The target is the bacterial small ribosomal subunit protein bS16.

Target sequence: MRLRRMGAKKKPFYRIVIADERAPRDGKFIDQVGTYNPLTNPSEIKFDEEKTREWLRKGVQPTDTVKKLLKICGITK

Starting nanobody, numbered sequentially along the chain: QVQLQESGGGLVQAGGSLRLSCAASGRTSSLYEMGWFRQAPGKEREFVAAVSVSTGSTYYADSVKGRFTISRDNAKNTVFLQMNSLKPEDTAVYYCAGFIRYKYGSIITVTFYWGKGTQVTVSS

Computed backbone of the complex, before any changes:
């Protein structure tokens, strides 16, 4: 589970995706579970809770950055 | 809207202590959590500590556990960050954050309000 960058170089917008850990950042992904908008004020995180918890239950490993986003949204179990 | 005002930053020698404060104003009744992030020059903003408005539960980054303590004054919508045993690597701009969480169906949305930041500099 990792961030995929979208938008302009200086205004990043991310999709939170399920992908093979070997896949390129801009490569194919299996599913999208959310979005992350870090540079807006207010900043915004969105997760599909049901999808996200299902993928975590299946053993998908979030990156360190995504782990922090999950904790903020209350998706830690 | 929510406005956040940090205070308490400054210059301190390594091993010293500082206490940061953050006062929230505006539509503060919608806040779910309040906390602190920091950003050192040339680095991304990183999580430091947070406290739940409703439960009082606290959360810390591994790099600050045992040294930093977050607390909240519910009556004043104010959070504090007590920073002890400060190290030069703690040097950063410290940002207060207020978190609003919404759930519609299965979608969880968290919106962050940011303060202007307060500089903490730890000299060796």
């Amino acid at each position: 589970m990792r961030l995929r960058r979208m938008g302009a170089k200086k205004k990043p917008f991310y999709r939170i995706v399920i992908a093979d850990e070997r896949a390129p950042r801009d490569g194919k992904f299996i599913d999208q579970v959310g979005t992350y908008n870090p540079l807006t004020n207010p900043s915004e995180i969105k997760f599909d809770e049901e999808k996200t918890r299902e993928w975590l239950r299946k053993g998908v490993q979030p990156t360190d950055t995504v782990k922090k986003l999950l904790k903020i949204c209350g998706i830690t179990k | 809207q929510v406005q956040l005002q940090e205070s308490g930053g400054g210059l301190v020698q390594a091993g010293g202590s500082l206490r940061l404060s953050c006062a929230a104003s505006g539509r503060t009744s919608s806040l779910y959590e309040m906390g602190w992030f920091r950003q050192a020059p040339g680095k991304e903003r990183e999580f430091v500590a947070a406290v739940s408005v409703s439960t009082g539960s606290t959360y810390y980054a591994d790099s600050v556990k045992g040294r930093f303590t977050i607390s909240r004054d519910n009556a004043k919508n104010t959070v504090f960050l007590q920073m002890n045993s400060l190290k030069p690597e703690d040097t950063a701009v410290y940002y207060c954050a207020g978190f609003i969480r919404y759930k519609y169906g299965s979608i969880i949305t968290v919106t962050f309000y940011w303060g202007k930041g307060t500089q903490v500099t730890v000299s060796s």

Every structure and every change in binding described here is a computational prediction, and none has been measured.

Round 1 makes R101→T + I108→L in the nanobody's CDR3, and predicted affinity is lower than for the starting design. One replacement removes a positive charge, and the other moves the branch point of a hydrophobic side chain. Neither design has a reliable placement on the target, so contacts cannot explain the difference.

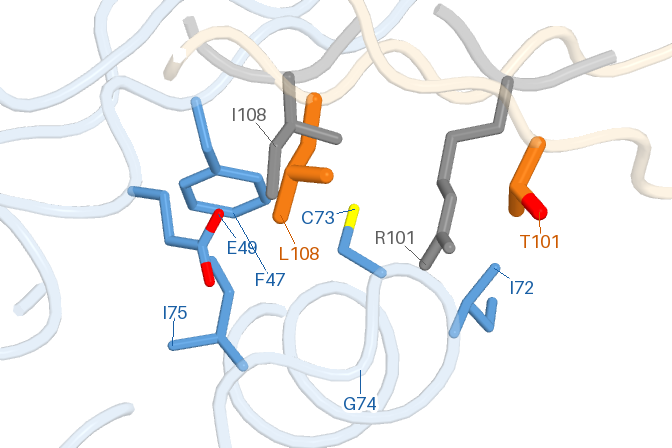
I108→L and R101→T are shown with target F47, E49, C73 and I75, with old side chains in gray, new ones in orange and target residues in blue. Here and below, any dashes link polar atoms that lie close in one sampled model; the text follows the consensus of the predictions, so the two can differ.

Round 2 tries K103→I + I108→P + T109→K, and computed binding goes down. A positive charge moves along CDR3, while proline restricts the backbone and removes an amide hydrogen. The binding mode is still undefined, and the starting design remains the current lead.

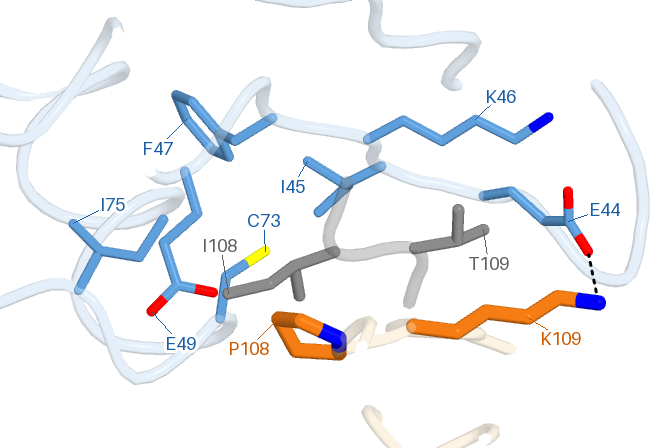
I108→P and T109→K appear with target E44, K46, F47 and I75.

In round 3, S106→M + I108→M + Y113→W lowers predicted affinity. Two flexible methionines and a larger ring add nonpolar surface to CDR3, but no dependable complex emerges from which to read a cause.

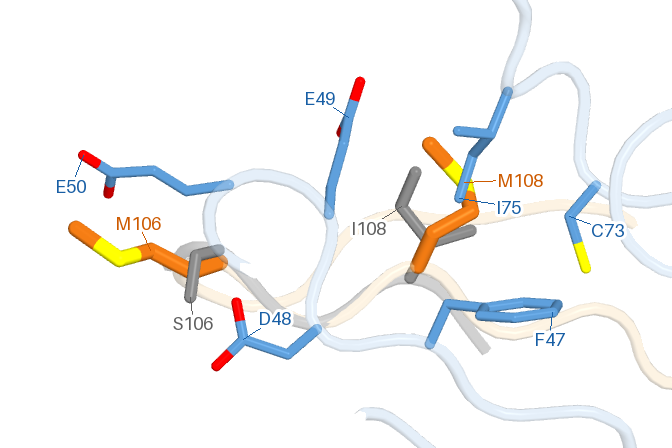
I108→M and S106→M are drawn with target F47, D48, E49 and E50.

Round 4 combines I108→M + V110→Y + T111→N, and computed binding falls. All three replacements remove β-branched side chains, which generally favor an extended backbone. That could matter, although there is no trustworthy pose against which to check the idea.

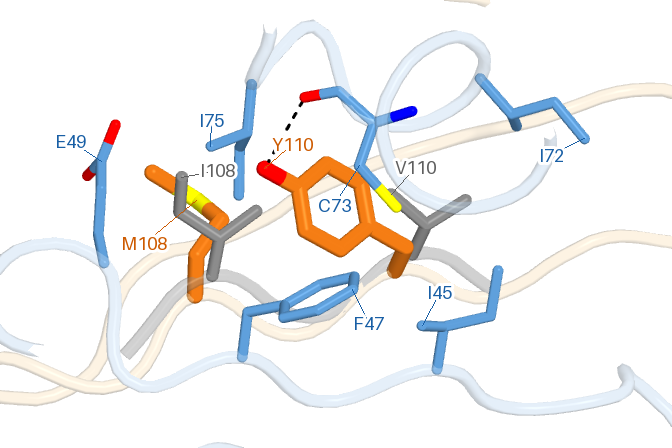
V110→Y and I108→M are shown with target I45, F47, C73 and I75.

Round 5 introduces S52→F + F112→L, and predicted affinity is much higher. The nanobody now takes a well-defined position. In CDR3, L112 pairs its backbone with that of target S43, and it rests against target S43 and I45, both in a β-strand. Binder I108 makes a similar backbone hydrogen bond with target F47, so the loop runs alongside this strand.

Leucine may fit where the larger, rigid phenylalanine would hold the backbones apart. F52, in CDR2, has no persistent target contact, but the two replacements arrive together and neither can be given sole credit. Both are carried forward in the current lead.

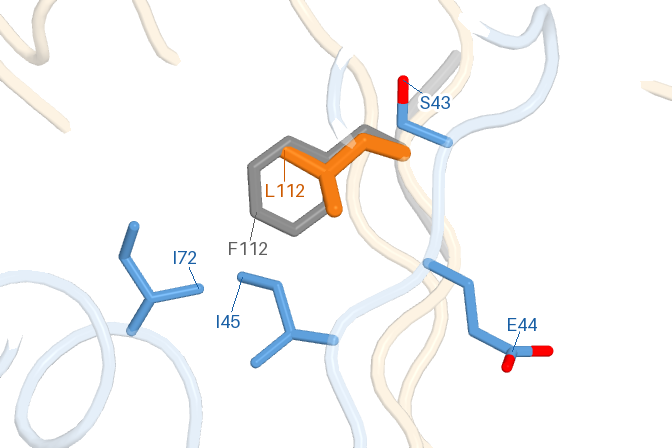
F112→L is shown with target S43, E44, I45 and I72.

With F99→L + I108→M + Y113→S in round 6, computed binding drops sharply. In the current lead, binder F99 touches target I72, binder I108 lies against target E49 and I75, and binder Y113 covers target P42. The variant has no reliable pose. Shrinking two aromatic residues and making a third side chain more flexible probably loosens CDR3 at several points at once.

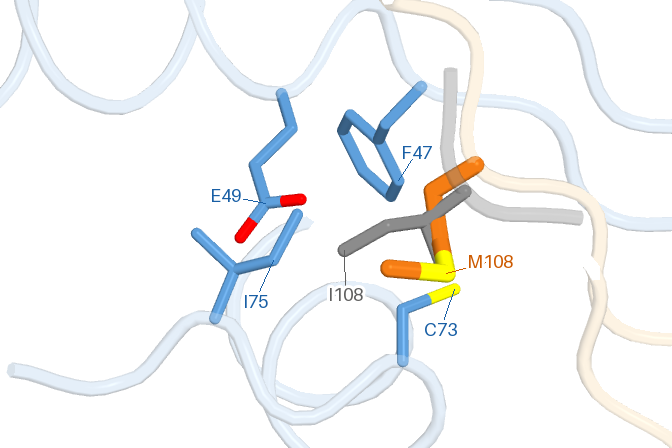
I108→M appears with target F47, E49, C73 and I75.

Round 7 tests I108→W + L112→F, and predicted affinity is far lower. Both positions form backbone hydrogen bonds with the target strand, and the defined complex disappears when they carry aromatic rings. Tryptophan may be too large for the space by target E49 and I75. The result also fits the idea that phenylalanine suits position 112 poorly, without isolating it.

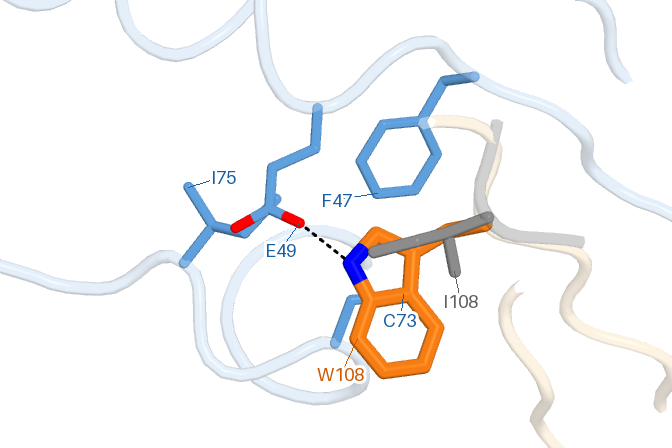
I108→W is drawn with target F47, E49, C73 and I75.

Round 8 makes S106→T + T111→W, leaving computed binding about the same. Threonine retains a hydroxyl and reproduces the serine's contacts: a hydrogen bond to target D48, backbone pairing with E49 and contact with E50. Binder W111 still touches target P42 and also reaches target E44, with no evident benefit. The pair is tolerated but not kept.

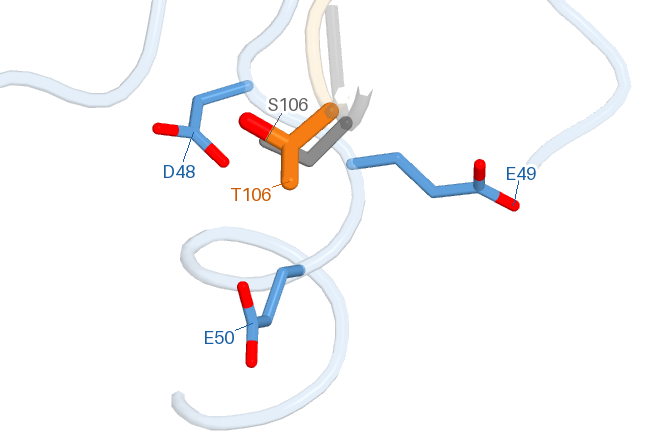
S106→T is shown with target D48, E49 and E50.

In round 9, S54→A + F99→M + Y104→R raises predicted affinity. Neither position 54 in CDR2 nor position 104 in CDR3 has a lasting target contact before or after. Binder M99 only grazes target I72, where the phenylalanine made fuller contact. The interface therefore does not explain the gain, which might come from a change in loop conformation. All three replacements join the current lead.

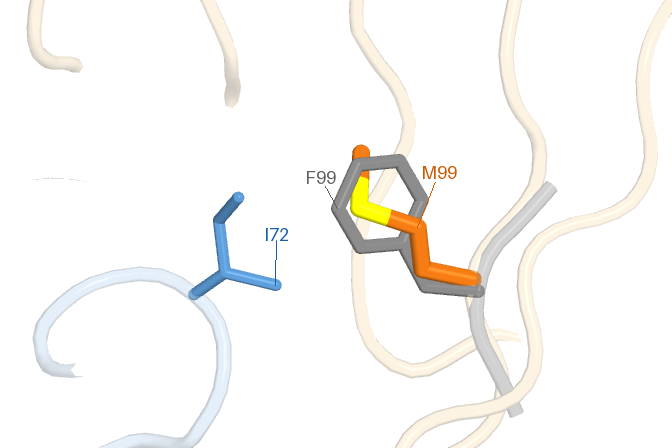
F99→M appears with target I72.

Round 10 tries E33→M + K103→I, and predicted affinity is essentially unchanged. In CDR1, methionine lies against target I72 as glutamate did. Isoleucine at 103 gives up the lysine's salt bridge with target E49, while new contacts appear elsewhere, including a hydrogen bond from binder Y32 to the backbone of target I72. Gains and losses may cancel, or the salt bridge may contribute little. The current lead stands.

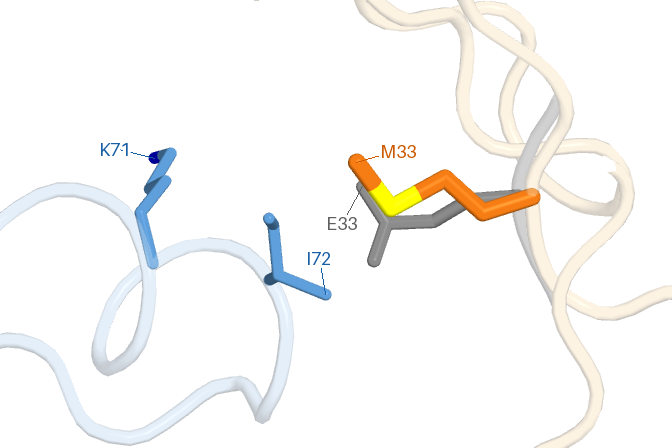
E33→M is drawn with target K71 and I72.

Round 11 pairs S106→G + Y113→T, and computed binding goes down steeply. Glycine keeps the backbone bond to target E49 but loses the hydrogen bond to D48 and the contact with E50. Threonine only brushes target N41 and P42, whereas tyrosine sat against the proline.

Although CDR3 picks up other contacts, binder E33, F47 and Y59 lose theirs with I72, K68 and K71, respectively, on a target helix. Weakening the two ends of the paired segment may thus shift the whole nanobody.

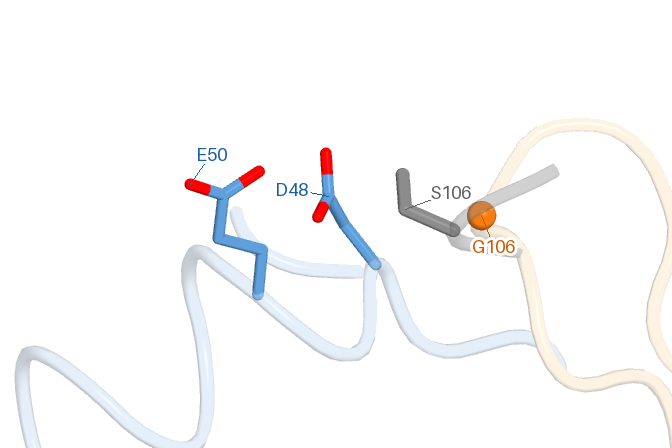
S106→G is shown with target D48 and E50.

For R101→D + I108→L + Y113→S in round 12, predicted affinity is much lower. Binder R101 normally hydrogen-bonds to the backbone of target C73, and aspartate is shorter, opposite in charge and unable to act as the same donor. The other replacements reshape the side chain beside target I75 and remove the ring over target P42. The variant cannot be placed reliably, and the three effects cannot be separated.

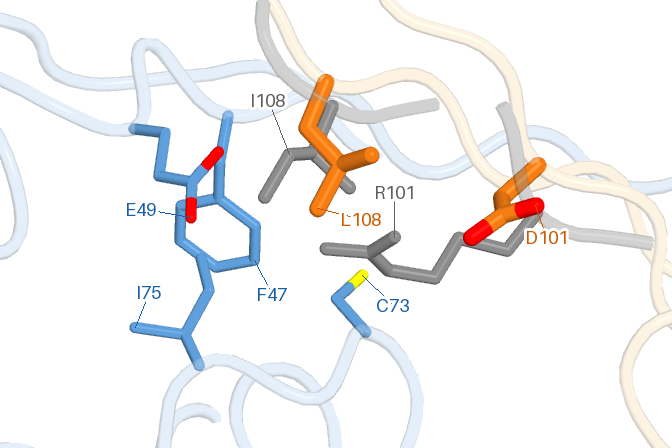
I108→L and R101→D appear with target F47, E49, C73 and I75.

Round 13 makes I108→F + L112→M, and computed binding falls a long way. In the current lead these residues fit against target E49 and I75 and against target S43 to I45, respectively. Both replacements are hydrophobic, yet the defined pose is lost. This suggests that shape matters as well as hydrophobicity at one or both positions.

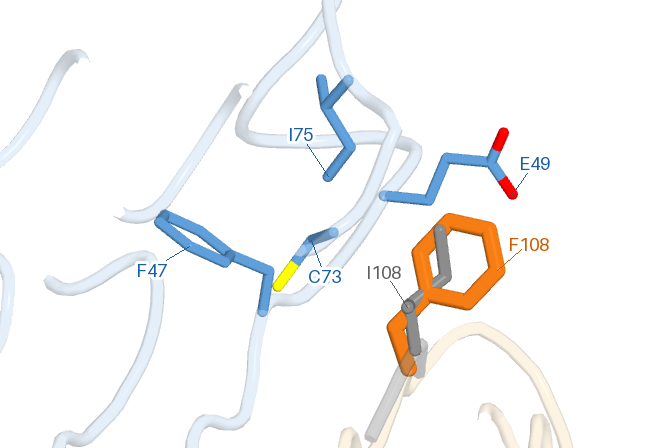
I108→F is drawn with target F47, E49, C73 and I75.

Round 14 introduces E33→A + Y102→T, and computed binding goes up. Alanine gives up the glutamate's contact with target I72, and position 102 has no regular target contact with either side chain. Binder F47 and F52 now close against target I72, and binder Y32 hydrogen-bonds to its backbone, while binder V110 loses touch with it.

A plausible reading is that removing a charged group from beside this hydrophobic residue lets the aromatic rings approach. The methionine of round 10 also removed the charge but still occupied the space. T102 may contribute indirectly, and both replacements enter the current lead.

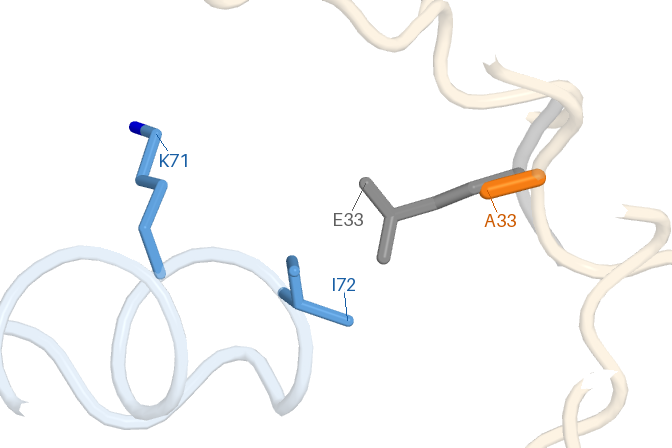
E33→A is shown with target K71 and I72.

In round 15, Y59→K + S106→K makes predicted affinity far lower. Y59, in CDR2, lies against target K68 and K71, but lysine holds neither contact, perhaps because like charges repel. Binder K106 retains backbone pairing with target E49 and touches E50, but loses the serine's other hydrogen bonds, to target D48 and the backbone of E49 and E50. Even at this acidic patch, a well-placed hydroxyl may be worth more than a complementary charge.

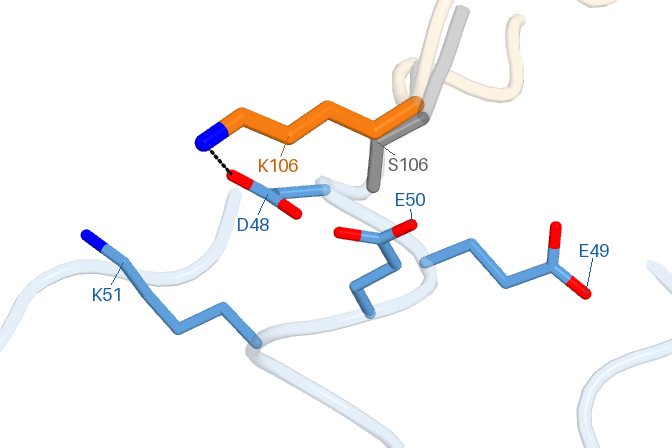
S106→K appears with target D48, E49, E50 and K51.

Round 16 tests R101→K + V110→A, and computed binding drops greatly. Lysine keeps the charge and touches target C73, but lacks the arginine's hydrogen bond to that backbone. Alanine still pairs with target I45 but no longer reaches C73. The bond from binder Y32 to target I72 is among the losses elsewhere. Two seemingly mild replacements thus appear to loosen the hold on the end of the same helix.

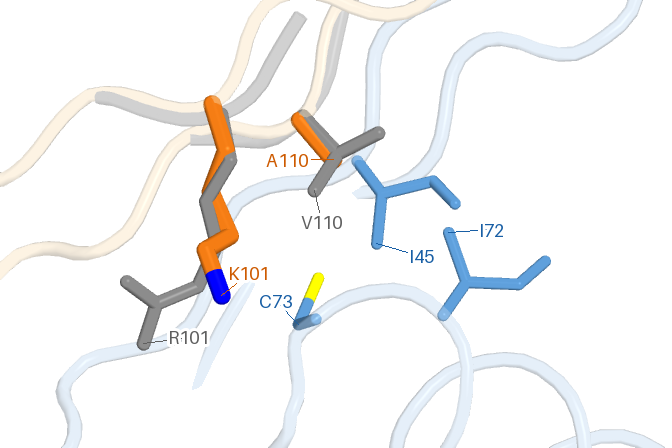
V110→A and R101→K are drawn with target I45, I72 and C73.

With Y59→N + I107→D in round 17, predicted affinity is lower. The smaller asparagine keeps contact with target K71 but loses K68. Binder I107 lies across target K46 and D48, and aspartate there puts a negative charge close to D48. Repulsion and reduced coverage of the helix are both likely costs.

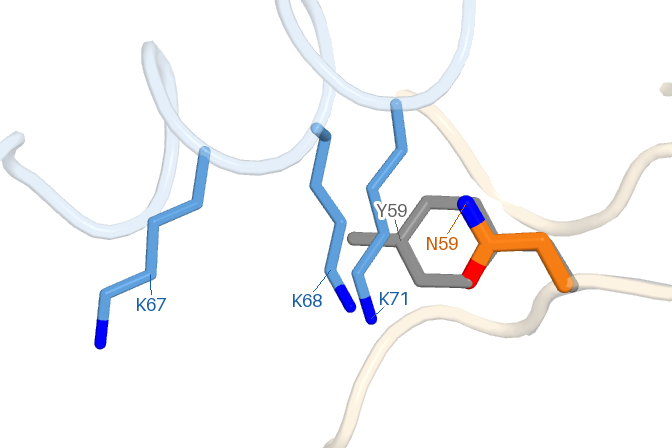
Y59→N is shown with target K67, K68 and K71.

Round 18 combines F52→S + T102→D + I107→M, and computed binding goes down markedly. Serine at 52 loses the contact with target I72, and binder F47 comes away from target K68 and I72, although binder V110 regains the latter. M107 touches target F47 and D48 instead of K46 and D48, while binder position 102 still has no stable partner. Breaking up the aromatic cluster around target I72 is a reasonable explanation, though the other replacements may share the blame.

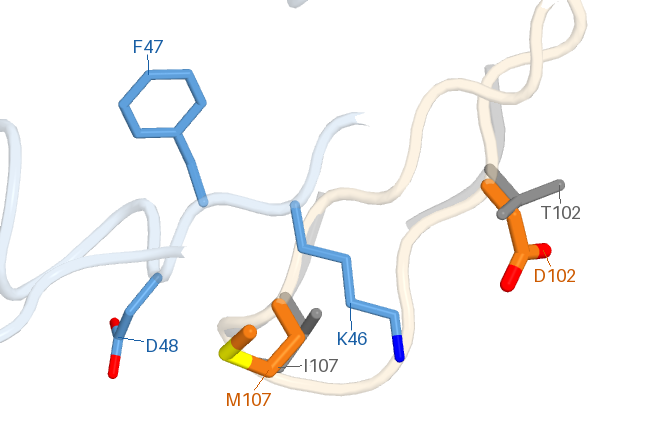
I107→M and T102→D appear with target K46, F47 and D48.

Round 19 makes S106→H + V110→S + Y113→V, and predicted affinity is much lower. A bulky ring replaces the hydroxyl by target D48, a polar group replaces the valine against target C73, and a short side chain replaces the ring over target P42. No dependable pose remains, probably because the paired segment is disturbed at both ends and in the middle.

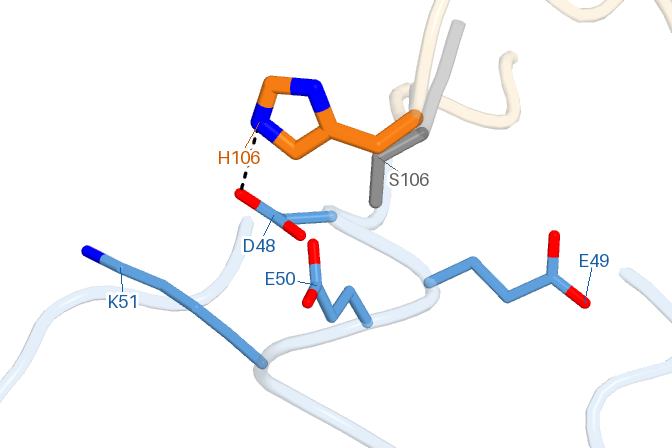
S106→H is drawn with target D48, E49, E50 and K51.

The best design overall is the one from round 14, with predicted affinity far higher than at the start. It carries E33→A + S52→F + S54→A + F99→M + Y102→T + Y104→R + F112→L.

Final sequence: QVQLQESGGGLVQAGGSLRLSCAASGRTSSLYAMGWFRQAPGKEREFVAAVFVATGSTYYADSVKGRFTISRDNAKNTVFLQMNSLKPEDTAVYYCAGMIRTKRGSIITVTLYWGKGTQVTVSS

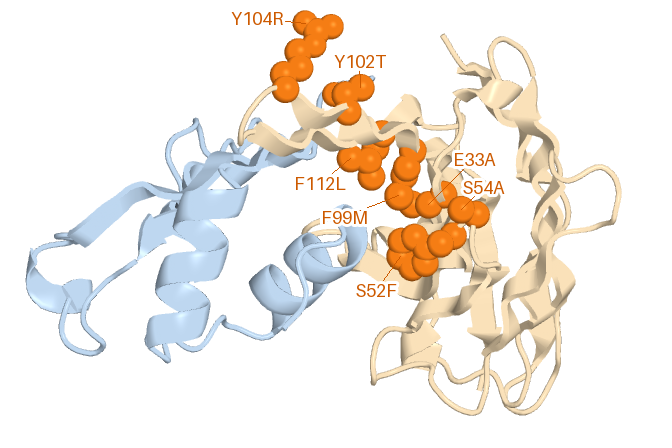
The whole final complex is shown with the target in pale blue, the nanobody in pale orange and the side chains that differ from the start as orange spheres.

The predictions favor an extended CDR3 in which binder residues 106, 108, 110 and 112 pair their backbones with target E49, F47, I45 and S43. Because replacements always come in groups, the preferences at single positions are inferences. Along this segment, the favored side chains are a small hydroxyl at 106, either serine or threonine, and the branched hydrophobic residues I107, I108, V110 and L112. Binder Y113 covers target P42, and framework W114, which is never varied, hydrogen-bonds to target T40, N41 and S43.

On the target helix from K68 to C73, the predictions favor aromatic residues at binder positions 47, 52 and 59, with a small residue at 33 to leave them room. Binder Y32 and R101 supply hydrogen bonds to the backbone at the helix end. Salt bridges link binder E44 to target R5 and binder K103 to target E49, although the first is untested and the second appears dispensable.

The choices to avoid, judged by computed binding, are aromatic rings or methionine at binder positions 108 and 112, and even leucine at 108. The same holds for losing the hydroxyl at 106, shrinking 52, 110 or 113, and replacing R101. Charges are best kept away from their like on the target, which argues against aspartate at 107 beside target D48 and lysine at 59 beside target K68 and K71.